The target is riboflavin kinase from the Patescibacteria group.

Target sequence: MYQFSGRVITGEGRGKKIGFPTANIDNQSLNLNYGVYLVELLIGAEKTYYQGLLHFGPKKTFNDIISTEIFIDKFSKEIYGQNLKIKVVKKIRNIKKFKNLEDLIRQMNRDKEYLK

Starting minibinder sequence: MSREERNEDLVFALFARMFDAAERNGSEPSFEDRMLIREFETAFVKKILRRMLREGRNPRIARRLLKEYEAED

The predicted pose of the binder on its target:
């Protein structure tokens, strides 16, 4: 099982404005193919594992910036600056782009079905 | 109203709201906002940005972002 760690560098990420807040992570040198993954994670010194959805992929228009973002299930606190320890469980799909907002939201809701 | 027209209106409203403060202040859109628009297909984003220019909504930001997208072609 692949594992990595990183620090939260933004608290709400790109998904906040469409109802899917995410944490941006300062580690983009992952030994993973780009994709969306089911993950388990520890936040800071907490002992309780959370489930999440990891988005790992390029954002080429911004000088090939690679983003590592995690939607954390059942979690709504600000975690800016905390360290995360992440276990990658499985890849659930490739990164894709959307023709409309409805399809984006629908896909995010389908992705959340992997969370227990 | 067609499903395509409703979708375009929704995304137009989203982009407009995202960029209103930055346009008023002469500042740049946030990193998070720029990343959000990248969730959509390039042709669709260009369509929305061109509409923003036609309607005079956030024209400085729309022109800048459209130029960035066109440079990637």
């Amino acid at each position: 099982m692949y594992q990595f760690s990183g620090r939260v560098i933004t608290g709400e990420g790109r998904g906040k404005k469409i109802g899917f807040p995410t944490a941006n992570i300062d580690n983009q040198s992952l030994n993973l193919n780009y994709g969306v993954y089911l993950v388990e994670l520890l936040i800071g010194a907490e002992k309780t594992y959370y489930q999440g959805l990891l988005h790992f992929g390029p954002k080429k228009t911004f000088n090939d910036i690679i983003s590592t973002e995690i939607f954390i299930d059942k979690f709504s606190k600000e975690i800016y600056g905390q360290n995360l320890k992440i276990k990658v469980v499985k890849k659930i799909r490739n990164i894709k782009k959307f023709k409309n907002l409805e399809d984006l939201i629908r896909q995010m809701n389908r992705d959340k079905e992997y969370l227990k | 109203m067609s499903r395509e027209e409703r979708n375009e209106d929704l995304v137009f409203a989203l982009f407009a709201r995202m960029f209103d403060a930055a346009e008023r202040n002469g500042s740049e859109p946030s990193f998070e906002d720029r990343m959000l628009i990248r969730e959509f297909e390039t042709a669709f984003v260009k369509k929305i940005l061109r509409r923003m220019l036609r309607e005079g909504r956030n024209p400085r930001i729309a022109r800048r972002l459209l130029k960035e997208y066109e440079a990637e072609d």

Nothing here is measured: all structures and effects on binding are computed predictions.

The first mutant swaps binder Arg38 to Glu, which is predicted to be advantageous. In helix 2, the arginine lies against target Thr61 and Phe62 and makes a backbone hydrogen bond to Lys97. Glutamate keeps that bond, adds a salt bridge to target Lys97, and hydrogen-bonds to Thr61 and the backbone of Lys60 and Thr61. An acid probably suits this lysine-rich patch better than another positive charge. The mutant becomes the parent, the design on which further swaps are made.

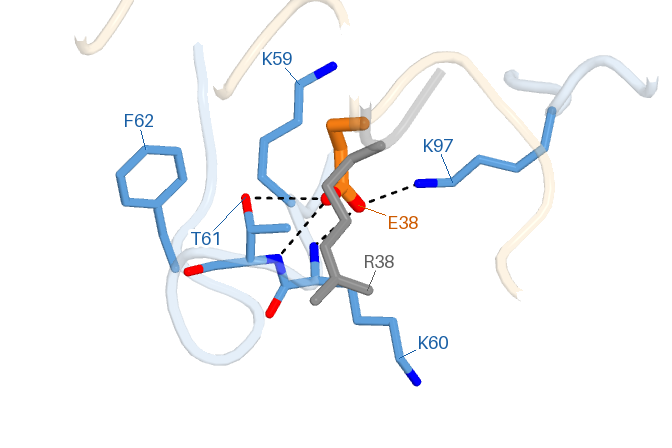
Binder Arg38 to Glu, with the old side chain in gray, the new one in orange, and target Lys59, Lys60, Thr61, Phe62 and Lys97 in blue. Only one of the repeated predictions is pictured each time, with dashes for its possible hydrogen bonds; the text goes by what most predictions agree on, which may be fewer bonds.

Changing binder Glu38 to Arg and Glu72 to Ala reduces predicted binding. Position 38 gives up its salt bridge to target Lys97 and its hydrogen bonds to Lys60 and Thr61, while position 72, in helix 4, loses contact with target Lys60. Undoing that polar network is a likely cause, although the second swap may contribute. The parent keeps both glutamates.

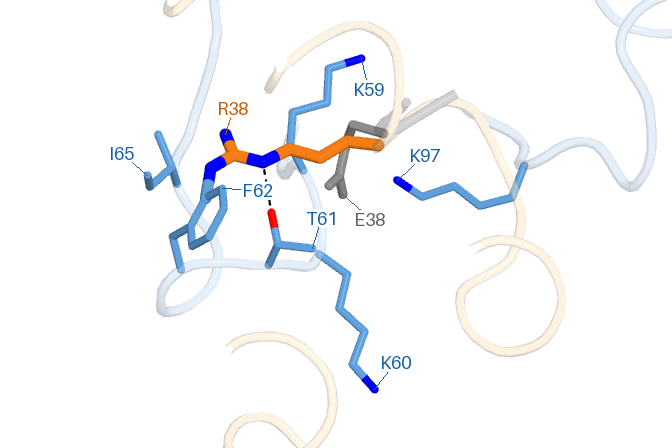
Binder Glu38 to Arg beside target Lys59, Lys60, Thr61, Phe62 and Lys97.

A mutant with Leu14 to Arg and Phe31 to Val scores below the parent. In the parent, Leu14 of helix 1 touches target Lys17, and Phe31 of helix 2 touches target Phe62. The mutant cannot be placed reliably, so its contacts are unknown. Repulsion between arginine and lysine is plausible, but neither swap is isolated.

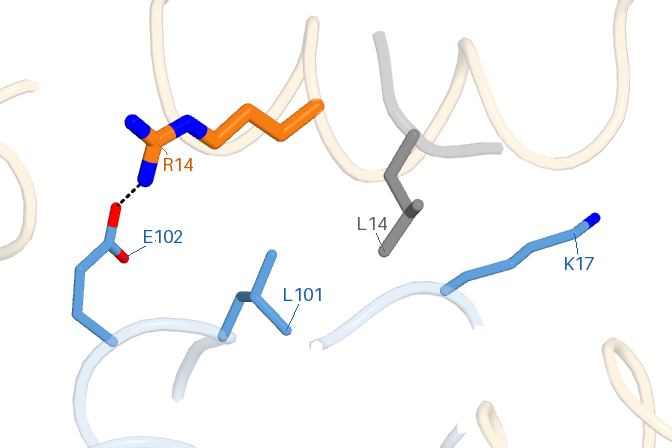
Binder Leu14 to Arg near target Lys17, Leu101 and Glu102.

Swapping binder Arg34 to Thr and Glu41 to Gly is predicted to be severely damaging. Arg34, in helix 2, rests against target Phe62. Glu41, in the following binder loop, lies along target Lys97, Phe98 and Lys99 and pairs its backbone with that of Phe98. No dependable model of the mutant complex emerges. Glycine may make the loop too flexible to hold this pairing, though losing Arg34 could also matter.

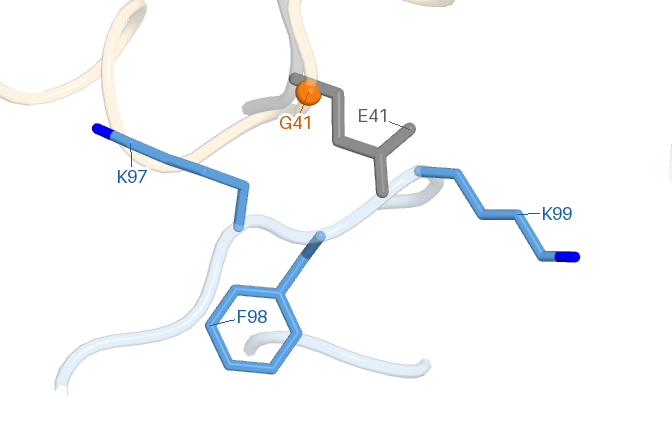
Binder Glu41 to Gly alongside target Lys97, Phe98 and Lys99.

With binder Leu14 to His and Phe40 to Ile, predicted binding is greatly reduced. The swaps alter the leucine that meets target Lys17 and the loop phenylalanine that nestles among target Phe98, Asn100, Leu101 and Leu104. The bound arrangement becomes uncertain. Isoleucine may fill the ring's space poorly, but its effect cannot be separated from that of the histidine.

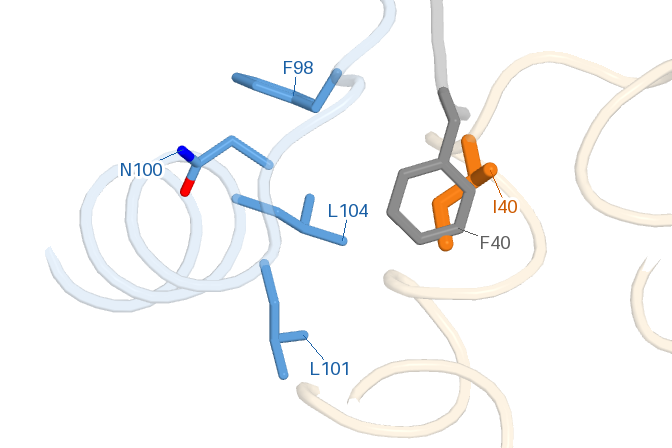
Binder Phe40 to Ile among target Phe98, Asn100, Leu101 and Leu104.

The single mutant Phe40 to Ala scores far below the parent. A methyl group replaces the ring that contacts target Phe98, Asn100, Leu101 and Leu104, and the binder no longer has a well-defined position. This result isolates binder Phe40 and suggests that it anchors the complex in a largely hydrophobic patch. The parent still carries only Arg38 to Glu.

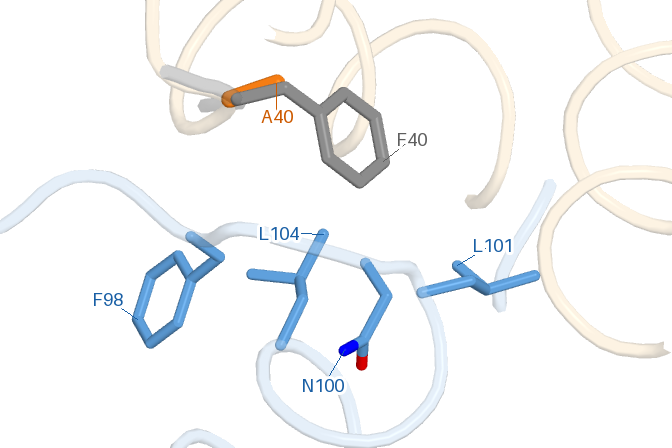
Binder Phe40 to Ala, laid onto the parent's pose, with target Phe98, Asn100, Leu101 and Leu104.

When binder Val11 is changed to Thr, predicted binding improves. The valine, in helix 1, sits against target Leu101, whereas the similarly sized but polar threonine only grazes it. Nearby, binder Leu14 moves from target Lys17 to Ile18 and Leu101, and elsewhere binder Glu68 replaces Phe31 against target Phe62. The benefit may be indirect, arising from the more hydrophobic surroundings of Leu14. This mutant is the new parent.

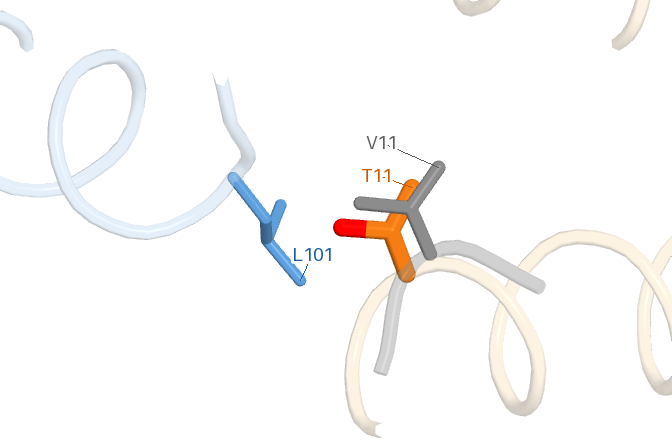
Binder Val11 to Thr next to target Leu101.

Binder Met35 to Ala is predicted to be tolerated. From helix 2, methionine reaches target Arg14, Lys59 and Glu69, while alanine retains only Lys59. The longer side chain apparently adds little despite its wider contact. With no gain from the swap, the parent keeps Met35.

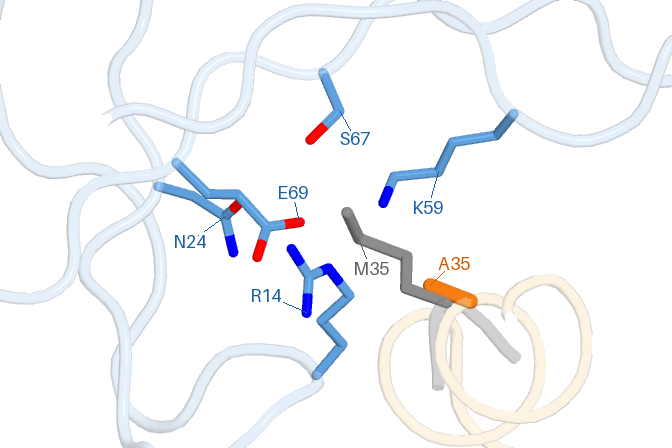
Binder Met35 to Ala with target Arg14, Asn24, Lys59, Ser67 and Glu69.

Changing binder Glu39 to Met leaves predicted binding essentially unchanged. This helix 2 position loses salt bridges to target Arg14 and Lys59 but still lies against Arg14 and Leu104 and keeps its backbone pairing with Phe98. Binder Met35 gains a backbone hydrogen bond to target Arg14. The salt bridges seem either dispensable or compensated, and the swap is not adopted.

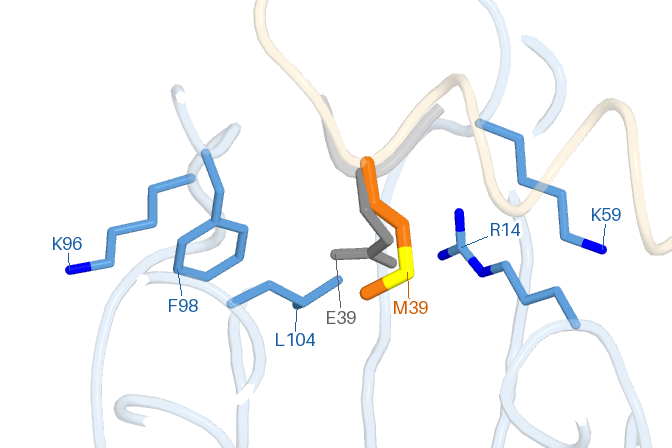
Binder Glu39 to Met amid target Arg14, Lys59, Lys96, Phe98 and Leu104.

Together, binder Asn7 to Leu and Glu32 to Trp are predicted to be highly damaging. In helix 1, leucine still touches target Asn100 and Glu102 but cannot make the asparagine's hydrogen bonds to Glu102. In helix 2, tryptophan keeps contact with target Thr10 and Gly13 and extends to Asn24. Binder Leu14 and Leu36 also part from target Ile18 and Arg14, respectively. Either the missing hydrogen bonds or the added bulk could be responsible, and neither swap is kept.

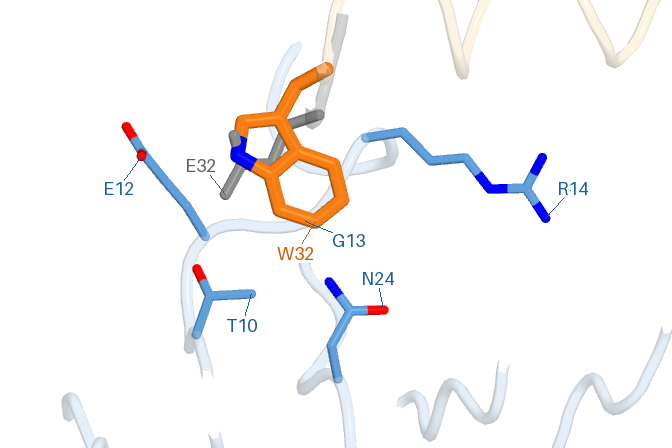
Binder Glu32 to Trp near target Thr10, Glu12, Gly13, Arg14 and Asn24.

A mutant combining Phe31 to Glu with Glu39 to Met scores above the parent. Binder Phe31 only brushes target Asn24, whereas Glu31 forms a salt bridge with target Lys59. Binder Met39 again gives up the salt bridges at its position while staying paired with target Phe98. Because the methionine alone is neutral in the same parent, the gain probably depends on Glu31, which takes over the charge pairing with that lysine. Both swaps are carried forward.

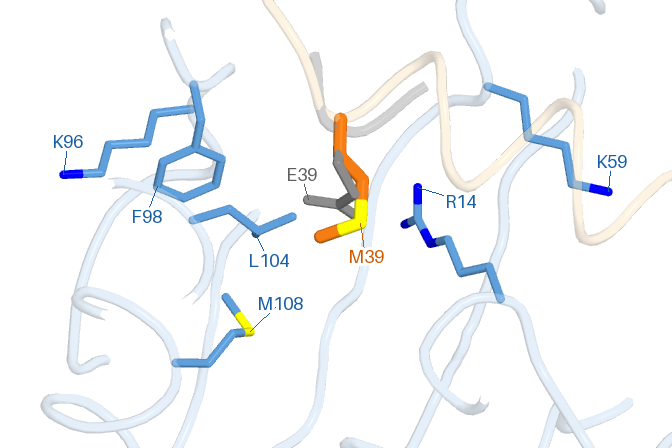
Binder Glu39 to Met with target Arg14, Lys59, Lys96, Phe98, Leu104 and Met108.

Swapping binder Phe44 to Ala and Glu72 to Ala is predicted to be advantageous. In helix 3, the phenylalanine touches target Lys99 and Asn100, and its replacement reaches only Lys99. Binder Glu72 has no stable partner in this parent, while Ala72 settles against target Phe62. A nonpolar neighbor may suit that ring, but the gain cannot be assigned to either swap alone. The double mutant becomes the parent.

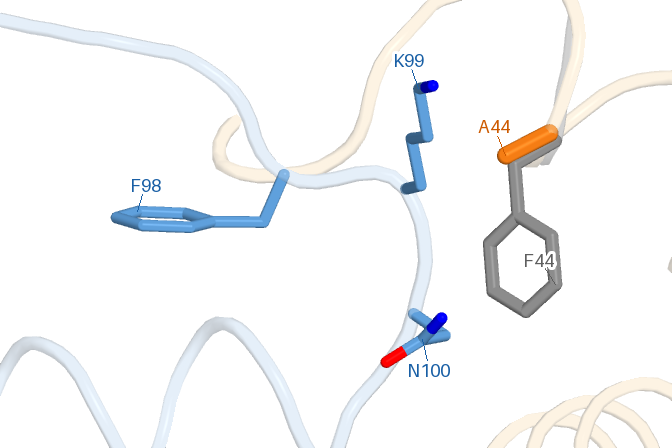
Binder Phe44 to Ala beside target Phe98, Lys99 and Asn100.

The Asn7 to Lys mutant scores level with the parent. Lysine stays against target Asn100 and Glu102 but lacks the asparagine's hydrogen bond to Glu102. That bond therefore seems inessential here, perhaps because a positive charge near the acid compensates. Binder Asn7 remains.

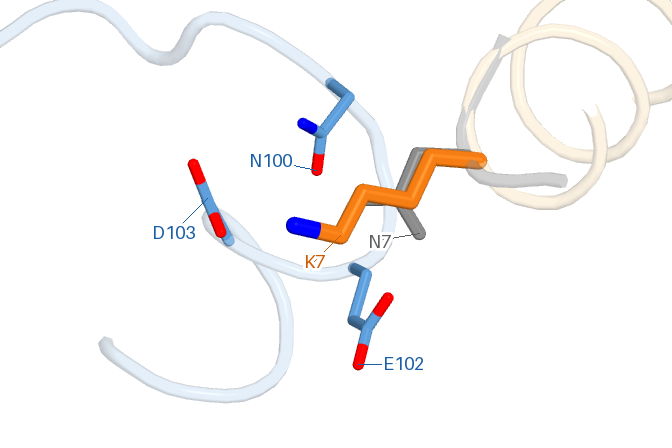
Binder Asn7 to Lys next to target Asn100, Glu102 and Asp103.

With binder Met39 to Leu and Ala72 to Leu, predicted binding is about the same. Leu39 preserves the contacts with target Arg14 and Leu104 and the backbone pairing with Phe98, and binder Leu72 still meets target Phe62. Binder Met18 loses touch with target Lys17. Both swapped positions appear to accept another nonpolar side chain, but the parent is retained.

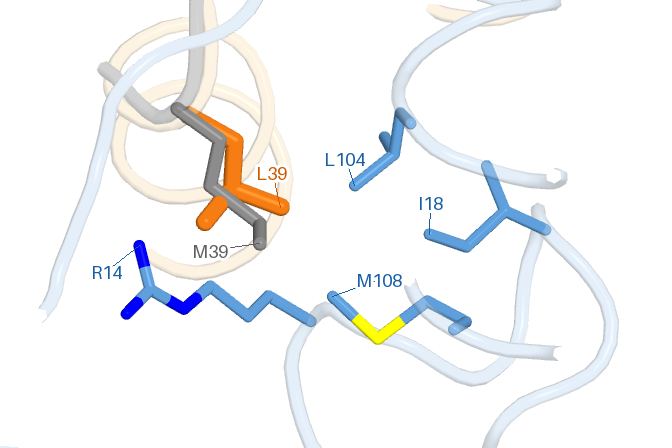
Binder Met39 to Leu among target Arg14, Ile18, Leu104 and Met108.

Binder Glu32 to Met combined with Ala44 to Lys is predicted to be tolerated. Methionine keeps the contact with target Gly13 and adds Arg14, while lysine touches target Lys99 just as alanine does. Binder Met18 again leaves target Lys17. Neither an acid at position 32 nor a small residue at 44 seems required. The parent stays as it is.

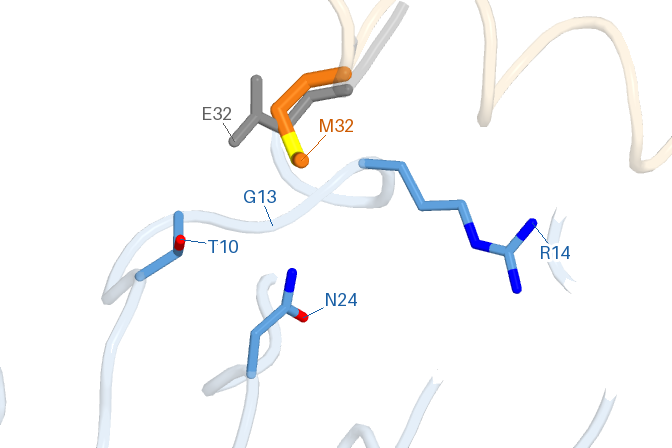
Binder Glu32 to Met near target Thr10, Gly13, Arg14 and Asn24.

Changing binder Glu32 to Ile and Leu36 to Asn reduces predicted binding. Position 32 shifts from target Gly13 to Arg14, and position 36, a turn further along helix 2, leaves target Ile18 for Arg14. Losing the hydrophobic contact with Ile18 is a plausible cause, although the branched isoleucine could also fit poorly. Neither swap is adopted.

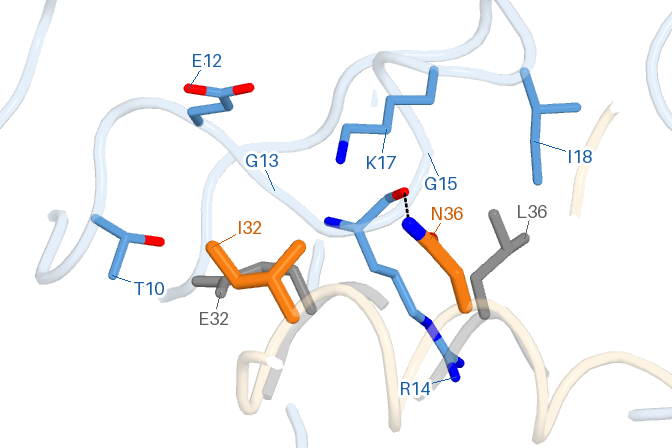
Binder Glu32 to Ile and Leu36 to Asn alongside target Gly13, Arg14, Lys17 and Ile18.

The best design is thus the last parent, which carries Val11 to Thr, Phe31 to Glu, Arg38 to Glu, Glu39 to Met, Phe44 to Ala and Glu72 to Ala. It scores far above the starting minibinder, and its interface is predicted with confidence.

Final minibinder sequence: MSREERNEDLTFALFARMFDAAERNGSEPSEEDRMLIEMFETAAVKKILRRMLREGRNPRIARRLLKEYEAAD

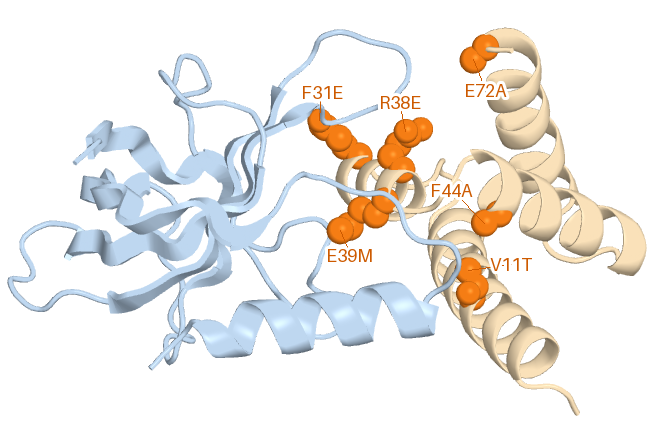
The whole final complex, with the target in pale blue, the binder in pale orange, and the side chains that differ from the start as orange spheres.

For this target, the predictions favor a hydrophobic anchor flanked by acids. Binder Phe40 supplies the anchor against target Phe98, Leu101 and Leu104, while the backbones of binder residues 39 and 41 pair with target Phe98. Glutamates at binder positions 31 and 38 complement target Lys59 and Lys97, with Glu38 also hydrogen-bonding to target Thr61. Threonine is preferred to valine at binder position 11, where it bonds to the backbone of target Leu101 in the final model. Binder Leu14 and Leu36 cover target Ile18, and a nonpolar residue at 72 fits against target Phe62. Binder positions 35, 39 and 44 allow some variety.

The clearest things to avoid are shrinking binder Phe40 to alanine and placing arginine at 38. Glycine at 41, arginine or histidine at 14, asparagine at 36, leucine at 7 and tryptophan at 32 also call for caution, although each is predicted to be damaging only as part of a double mutant.